Engineer: The target is a putative thioredoxin family protein from Leptospirillum ferrooxidans.

Target sequence: MCVVPVKASTEGKLAPDISLHDMNGKIWTLSSLRGKWVLLNFWATWCGPCIKEMPDLEHFSQTPTAKRMVILAVSESLASHKKIVDFLGKYHITYTVLNDSFGEVADSYHVRGLPSSALISPDGHLVWFLEGAIPFSSPDFQKTYLPKAFFSGASR

Starting minibinder: MMSRSELFKEYLKLSRRYVRLLQIFANSKGDDDDKKVKAAKKKLKKLIKKVKKRRDEILEALKKQQ

Co-folded model of the target and the binder:
Amino acid sequence: MCVVPVKASTEGKLAPDISLHDMNGKIWTLSSLRGKWVLLNFWATWCGPCIKEMPDLEHFSQTPTAKRMVILAVSESLASHKKIVDFLGKYHITYTVLNDSFGEVADSYHVRGLPSSALISPDGHLVWFLEGAIPFSSPDFQKTYLPKAFFSGASR
Amino acid sequence: MMSRSELFKEYLKLSRRYVRLLQIFANSKGDDDDKKVKAAKKKLKKLIKKVKKRRDEILEALKKQQ
Repeated sequence: MCVVPVKASTEGKLAPDISLHDMNGKIWTLSSLRGKWVLLNFWATWCGPCIKEMPDLEHFSQTPTAKRMVILAVSESLASHKKIVDFLGKYHITYTVLNDSFGEVADSYHVRGLPSSALISPDGHLVWFLEGAIPFSSPDFQKTYLPKAFFSGASR
Repeated sequence: MMSRSELFKEYLKLSRRYVRLLQIFANSKGDDDDKKVKAAKKKLKKLIKKVKKRRDEILEALKKQQ
């Protein structure tokens, strides 16, 4: 078996903090999620490619692998609460959605296009940031995008 | 006084934010009747003007430093 080097959490920078409301009014703060792997997904209601990947991300979110992490879908939409909730209901989305309607979090992560995704380690470091859709339904997703530390439970 | 390198980094940061705010604003149409959305769009317009003004100030500083 060939061991592919995975960037350790010490090779990435501390991920910018997040403090945003979800669709139920709960505040999520990234620095309060230490000890957990966090997958960020930046999207918007008007982003066609984001819409195409939503069913894949929802399917992934229901897998045993995804139950070992926190998924936070950061909305870059400035839209009414009703419009966003109706949109999520159309696709039966159950993962947590956060409201970044003025794009401040997207700016801190240097998001240039949507969708974009980031994996954050339990010690709060940015493991990777990827522009474009991730094939969450791909058989090889776990091998390509989740480091060995995720599976071993290493966090430090 | 910021160095040329610092000014250029700040210019790029503000330019990216300006484009993002314009994109958010452009894609927020169709929700104008919602009171919270209306207030947020007014705040967003002010923010766009502020960011553009600061970006333009940085550009002028870059021109003066050659």

Analyst: Every structure and binding effect discussed here is a computed prediction, not a measurement.

Engineer: The first round makes four substitutions in the binder: R to A at position 17, N to Y at 27, S to D at 28 and A to F at 40. R17 forms a salt bridge with target D107 and hydrogen bonds to the backbone of target F102. The others touch target W46, L78 and F102, respectively. Is binding preserved?

Analyst: No, it's predicted to fall sharply, and no reliable binding arrangement emerges. Alanine cannot replace arginine's polar contacts, but any of the four could contribute. The starting design remains the parent, the best so far on which each round builds.

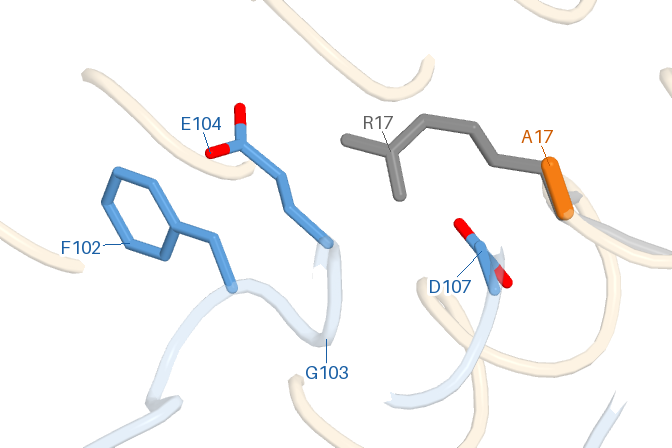
R to A at position 17, overlaid on the parent's pose near target F102 and D107, with the old side chain gray, the new one orange and target residues blue. The close-ups each come from a single predicted structure, whose polar contacts are dashed; only those that persist from model to model count as bonds in the text.

Engineer: Tell me what I to T at position 24 does to affinity. This first-helix isoleucine rests against target L78, S101 and F102.

Analyst: It greatly lowers predicted affinity, leaving no dependable pose. Threonine is smaller and polar, so it probably covers the greasy target leucine and phenylalanine poorly.

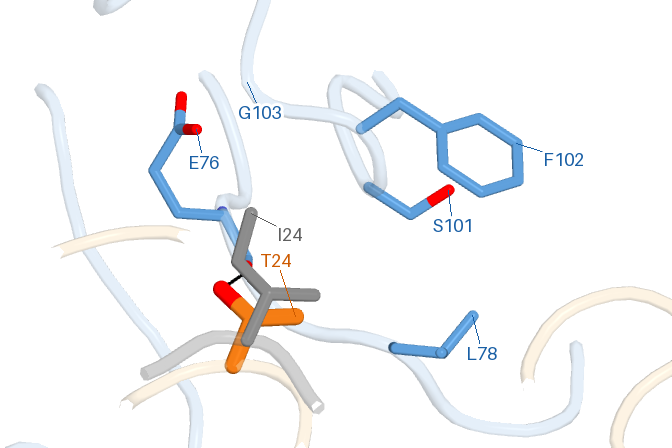
I to T at position 24, beside target L78, S101 and F102.

Engineer: K41, in the binder's second helix, only grazes target L78. Is the effect of K to A at position 41 positive, negative or null?

Analyst: Negative, in the prediction. Alanine grazes the same residue, so the contacts don't explain the decline.

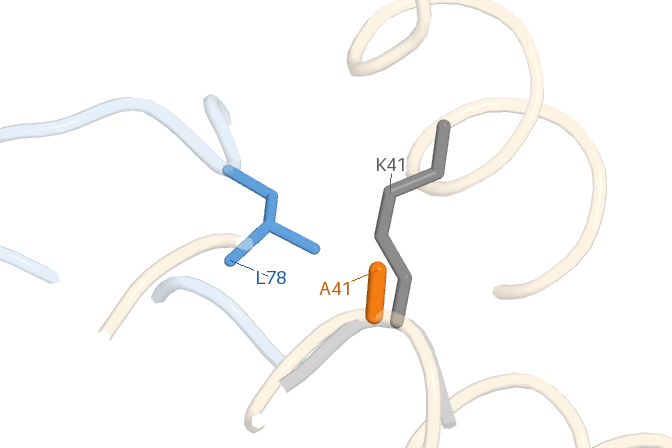
K to A at position 41, near target L78.

Engineer: Next come A to K at position 26, S to T at 28, D to N at 31 and V to S at 37. A26 has no lasting target contact. In the binder's loop, S28 touches target L78 and D31 hydrogen bonds to target S80, while V37 in the second helix meets target A79 and S80. Does binding hold?

Analyst: No, it's predicted to be much weaker. The binder sits differently, with none of the four holding onto the target. The loop and nearby valine may help fix its orientation, though their roles aren't separated here.

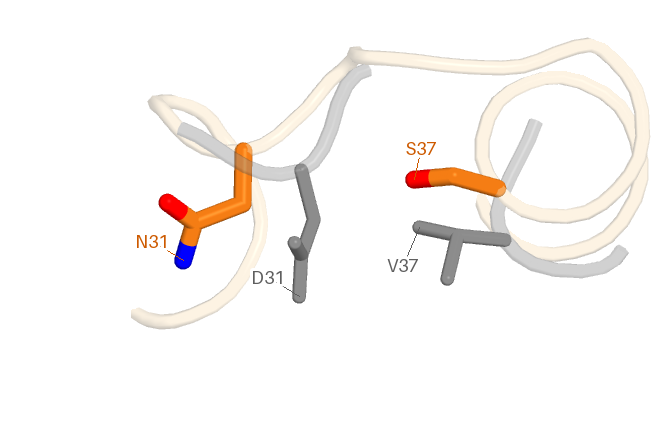
D to N at position 31 and V to S at 37, with the old binder overlaid on the new pose.

Engineer: Take R to F at position 16, R to Y at 17, Q to P at 23 and N to E at 27. R16 has no regular partner, R17 pairs with target D107, and Q23 and N27 lie against target W46. What happens to affinity?

Analyst: It drops steeply in the prediction, with no convincing pose. Tyrosine cannot form the salt bridge, and proline tends to disrupt helices. Both are plausible causes.

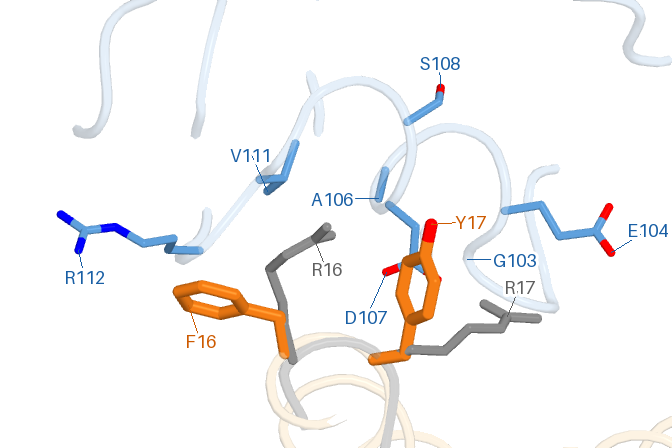
R to F at position 16 and R to Y at 17, overlaid on the parent's pose near target D107 and R112.

Engineer: Now R to H at position 16, Q to H at 23, N to E at 27 and K to E at 43. The first three start as before, and K43 leans on target F102. Positive, negative or null?

Analyst: Strongly negative, as modelled, and the binder's placement is uncertain. Reversing the charge at 43 could create repulsion with target E104, but this group cannot establish that.

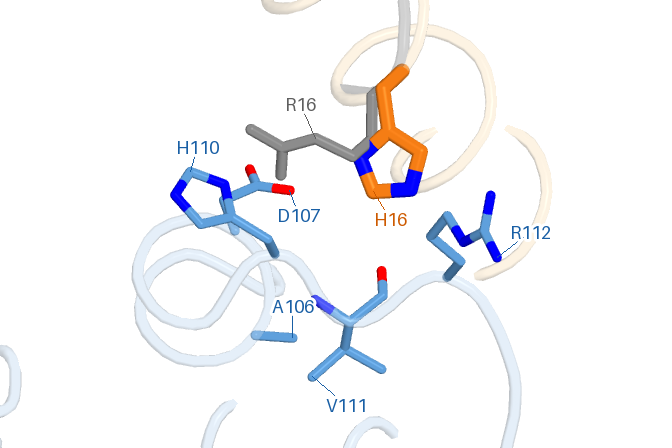
R to H at position 16, overlaid on the parent's pose near target H110, V111 and R112.

Engineer: Does binding survive R to I at position 20, L to A at 21, S to D at 28 and D to I at 34? R20 pairs with target D107 and hydrogen bonds to the target's V111 backbone. L21 brushes target F102, while S28 and D34 touch target L78 and S80.

Analyst: Predicted binding is greatly reduced, with no trustworthy arrangement. Isoleucine lacks arginine's charge and hydrogen bond donors, which may matter, though the other substitutions could share the blame.

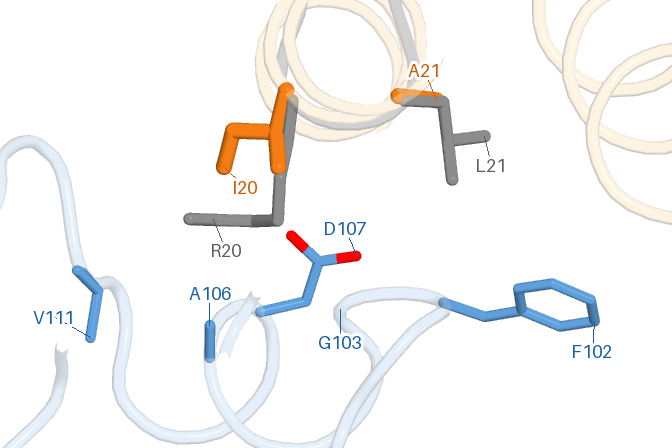
R to I at position 20 and L to A at 21, overlaid on the parent's pose near target F102, D107 and V111.

Engineer: Tell me what R to G at position 17 does alone, given that arginine's links to target D107 and F102.

Analyst: It lowers expected affinity drastically, and no clear pose remains. Glycine removes both links and may loosen the helix. Alanine and tyrosine here also appeared in poorly performing variants, which fits a need for arginine's reach and charge.

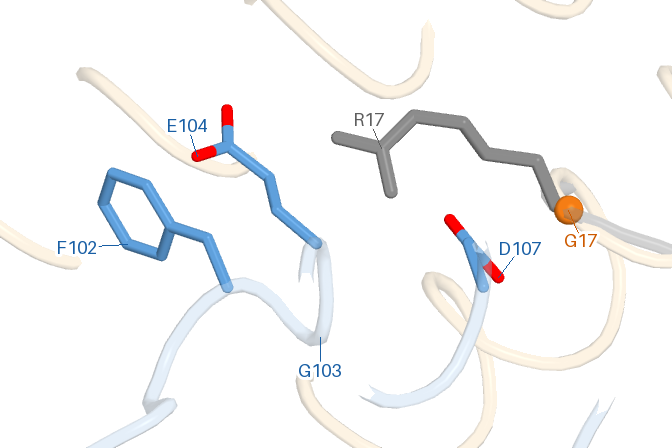
R to G at position 17, overlaid on the parent's pose near target F102 and D107.

Engineer: And R to H at position 20? That arginine touches target G103, A106, D107 and V111. Which way does affinity move?

Analyst: Down, by the prediction. Histidine touches target E76 instead, giving up the salt bridge and backbone hydrogen bond. It is probably too short, and too seldom charged, to stand in for arginine.

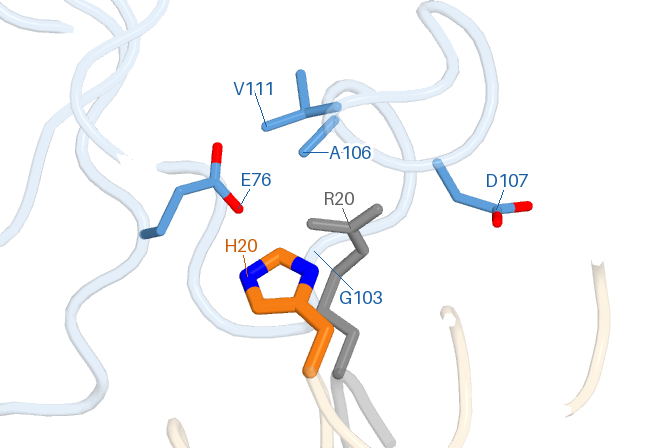
R to H at position 20, among target E76, D107 and V111.

Engineer: Consider Q to I at position 23, S to V at 28, D to W at 31 and K to Y at 43. The originals contact target W46, L78, S80 and F102, in that order. Is binding preserved?

Analyst: No, the computed loss is large, and the complex has no well-defined arrangement. Tryptophan is bulky and cannot mimic aspartate's hydrogen bonding to target S80, which is one possible cause. The starting design is still the parent.

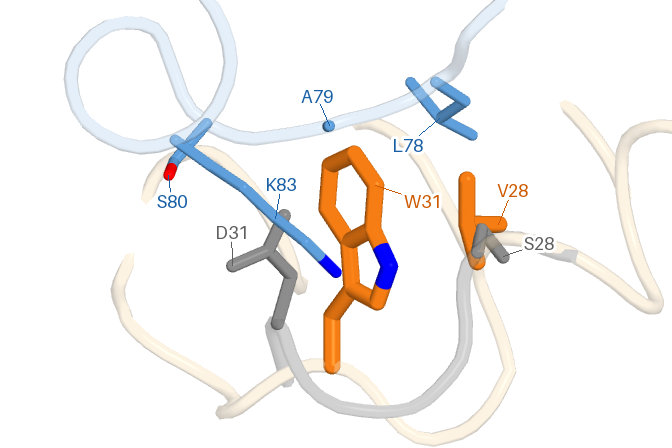
D to W at position 31 and S to V at 28, overlaid on the parent's pose near target L78, S80 and K83.

Engineer: Next are L to E at position 12, K to R at 13, A to G at 40 and K to R at 43. L12 and K13 have no persistent target contacts, while A40 and K43 rest on target F102. What do these do to affinity?

Analyst: They raise predicted affinity, and this variant becomes the parent. R13 forms a salt bridge with target D107, and R43 forms one with target E104 while staying against F102. E12 remains out of contact, and G40 only skims the target. Binder R16 now touches target R112, R17 adds a hydrogen bond to the target's G103 backbone, and R20 trades several packing contacts for target L114. Arginine's broad charged tip may engage those acidic residues better than lysine's, but no single substitution can be credited.

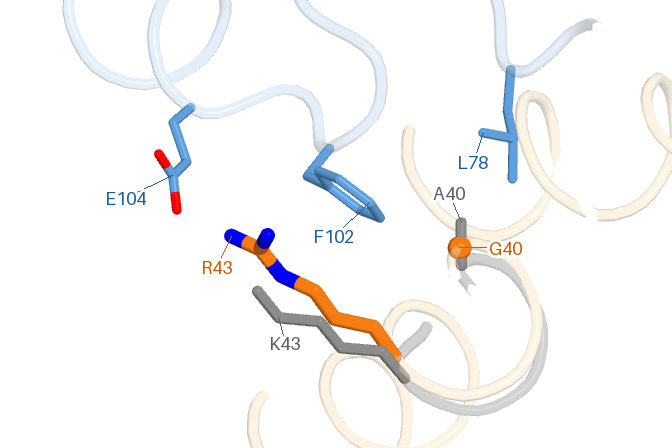
K to R at position 43 and A to G at 40, near target L78, F102 and E104.

Engineer: On that parent, N27 lies against target W46. Is N to E at position 27 positive, negative or null?

Analyst: The predicted effect is negative. Glutamate still touches the tryptophan, and binder I24 gains contact with target F102, but R13 loses its salt bridge and R17 its bond to target G103. A neutral side chain may suit the aromatic ring better, with the charged one shifting the whole helix.

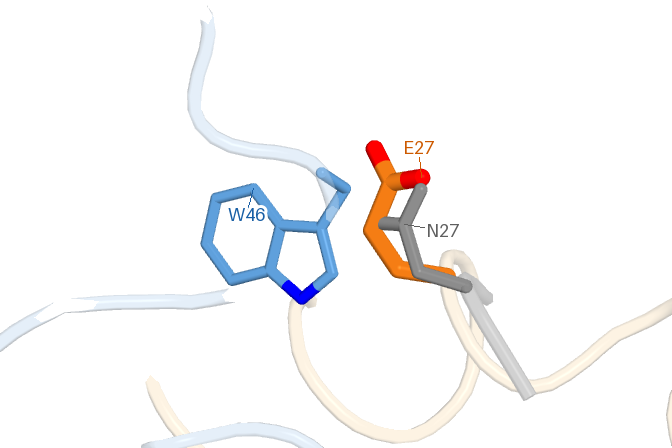
N to E at position 27, beside target W46.

Engineer: Binder R16 sits against target R112, with their positive charges close together. Is binding preserved with R to N at position 16?

Analyst: Preserved and improved, according to the prediction, so this is the new parent. Asparagine keeps the contact with target R112 and hydrogen bonds to the target's V111 backbone, although binder R20 leaves target L114. The gain probably comes from exchanging repulsion for a hydrogen bond. Phenylalanine and histidine here came with other substitutions, so they don't test that idea.

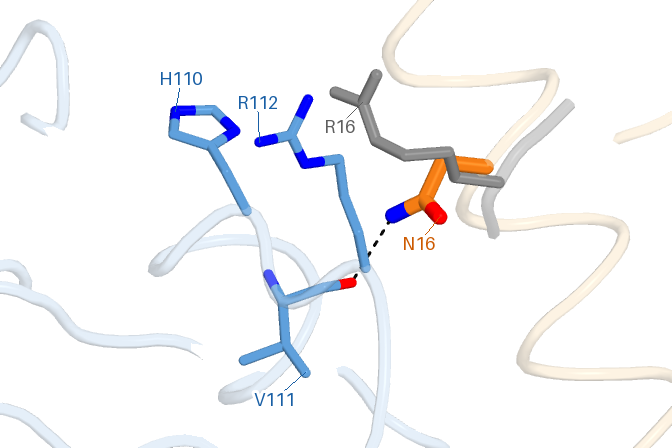
R to N at position 16, near target H110, V111 and R112.

Engineer: Tell me what L to D at position 44 does. This second-helix leucine rests on target F102.

Analyst: It cuts predicted affinity severely, and no credible pose is found. A short, charged side chain is probably costly to bury against that hydrophobic ring.

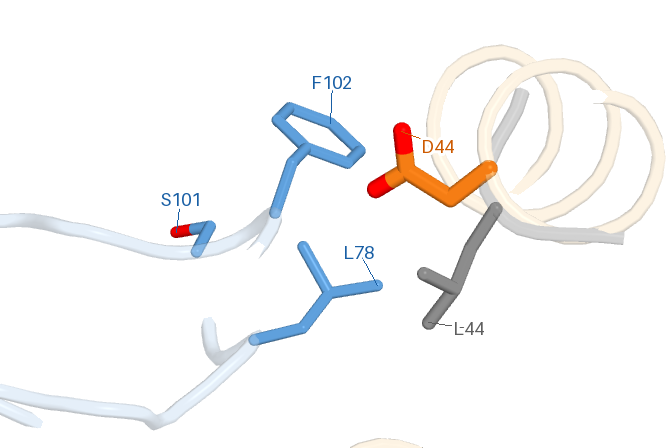
L to D at position 44, overlaid on the parent's pose near target L78 and F102.

Engineer: Now L to S at position 21, K to R at 41, R to A at 43 and L to I at 44. L21 and K41 lightly touch target F102 and L78. R43 and L44 both meet target F102, and R43 pairs with target E104. What is the net effect?

Analyst: Very negative, as computed. The binder adopts another orientation: R41 hydrogen bonds to the target's W46 backbone, I44 meets target W46 and L78, S21 grazes target L78, and A43 loses contact. Weakening the hold around target F102 and E104 may allow the shift, and the new contacts evidently don't compensate.

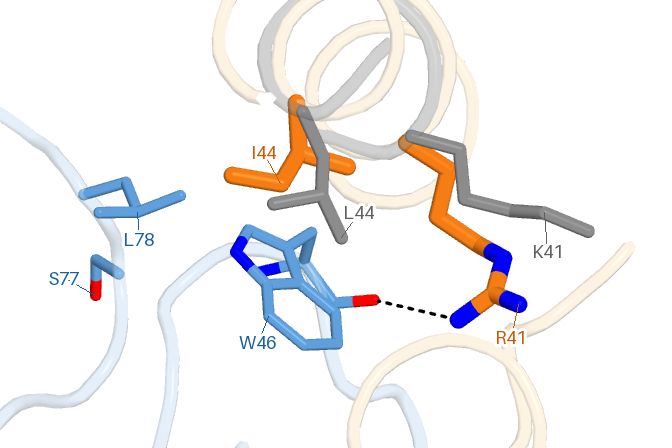
L to I at position 44 and K to R at 41, near target W46 and L78, with the old binder overlaid on the new pose.

Engineer: In this parent, R20 lies against target R112 and hydrogen bonds to its backbone. Does binding hold with R to D at position 20?

Analyst: No, it's predicted to be far weaker, with no settled pose. Aspartate might seem a match for the target arginine, but it cannot donate that hydrogen bond and could repel target D107. Together with the histidine result, this suggests a need for a long donor.

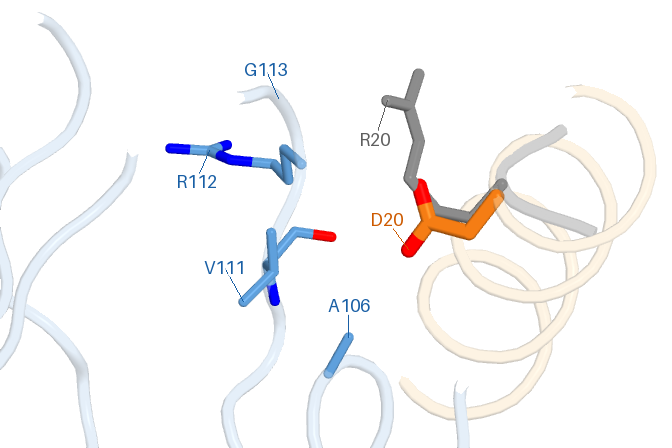
R to D at position 20, overlaid on the parent's pose near target V111 and R112.

Engineer: What happens to affinity with R to W at position 17, N to E at 27, S to A at 28 and K to A at 41? R17 engages target F102, G103 and D107. N27 touches target W46, S28 touches target L78, and K41 just reaches it.

Analyst: Modelled affinity falls a long way, and the pose is unresolved. The substitutions at 27 and 41 were each unfavorable alone in earlier parents, and tryptophan cannot keep the salt bridge, so several losses may add up.

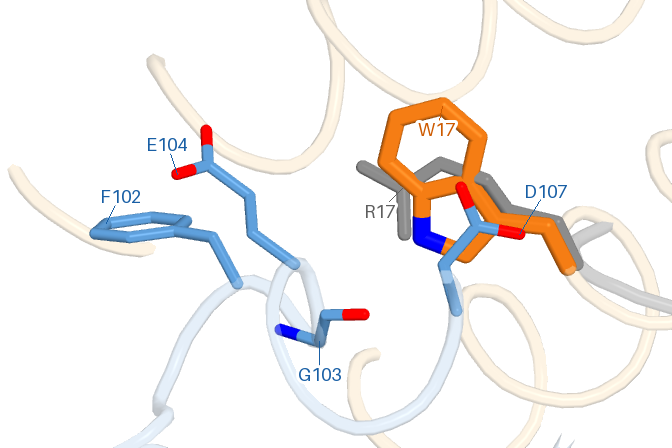
R to W at position 17, overlaid on the parent's pose near target F102, G103 and D107.

Engineer: Take Q to V at position 23, D to Q at 31, V to S at 37 and L to Y at 44. The originals meet target W46, S80, A79 and F102, respectively. Positive, negative or null?

Analyst: Heavily negative in the prediction. The binder is repositioned, with Y44 against target W46 and L78, Q31 out of contact, and V23 and S37 only brushing the surface. As in the fourth round, changing 31 and 37 accompanies a different pose, hinting that they help anchor the binder.

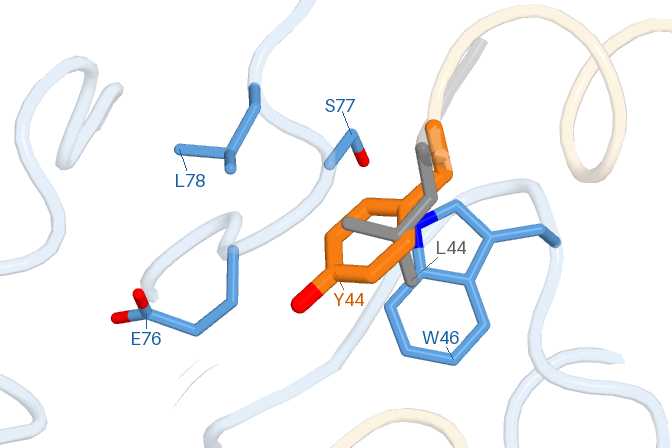
L to Y at position 44, near target W46 and L78, with the old binder overlaid on the new pose.

Engineer: G40 makes only glancing contact with target L78 and F102. Is binding preserved with G to A at position 40?

Analyst: Yes, predicted binding is essentially preserved, and the parent stays. The restored alanine and binder L44 both settle against target L78 without a clear benefit. Glycine was therefore probably not the source of the earlier gain.

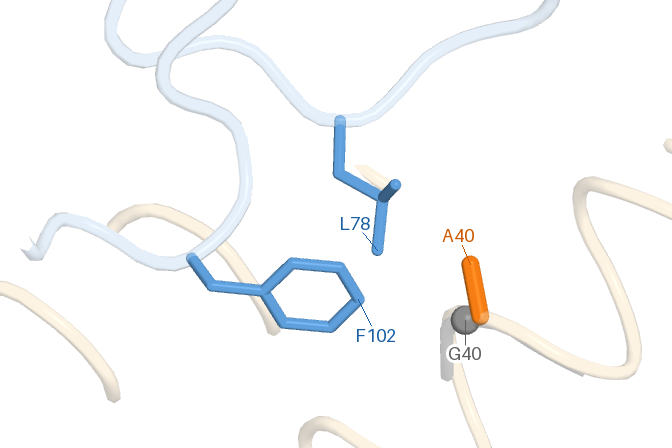
G to A at position 40, near target L78 and F102.

Engineer: Which design is best overall?

Analyst: The one carrying L to E at position 12, K to R at 13, R to N at 16, A to G at 40 and K to R at 43. It is predicted to bind far better than the start, with a confidently modelled interface.

Final sequence: MMSRSELFKEYERLSNRYVRLLQIFANSKGDDDDKKVKAGKKRLKKLIKKVKKRRDEILEALKKQQ

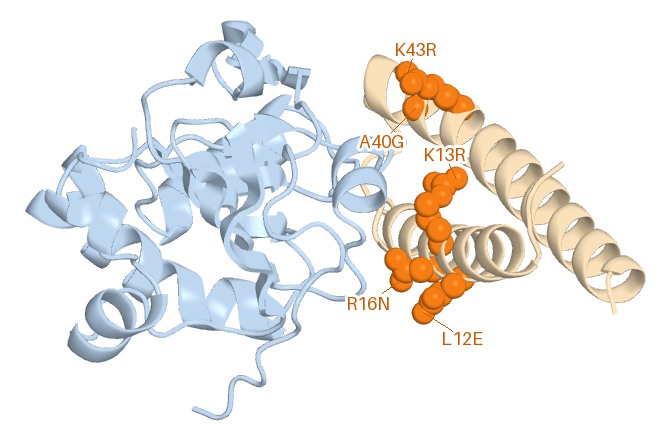
The final complex, with the target pale blue, the binder pale orange and side chains that differ from the start as orange spheres.

Engineer: What does this target want from a binder?

Analyst: The predictions favor arginines at binder positions 13, 17 and 43, facing the acidic target residues D107 and E104, with the most direct evidence for 17. They also favor hydrogen bonds to the target's backbone around V111 and R112, from a long arginine at 20 and a neutral asparagine at 16.

Hydrophobic I24 and L44 cover the target's L78 and F102 patch, while position 40 accepts glycine or alanine. Neutral Q23 and N27 lie against target W46, and D31 and V37 hold the region around target S80, although of these four only 27 is tested alone.

The predictions argue against shortening 17 or 20, putting polar or charged side chains at 24 or 44, placing glutamate at 27 and crowding target R112 with positive charge from 16. They also favor keeping K41, for reasons its contacts don't reveal.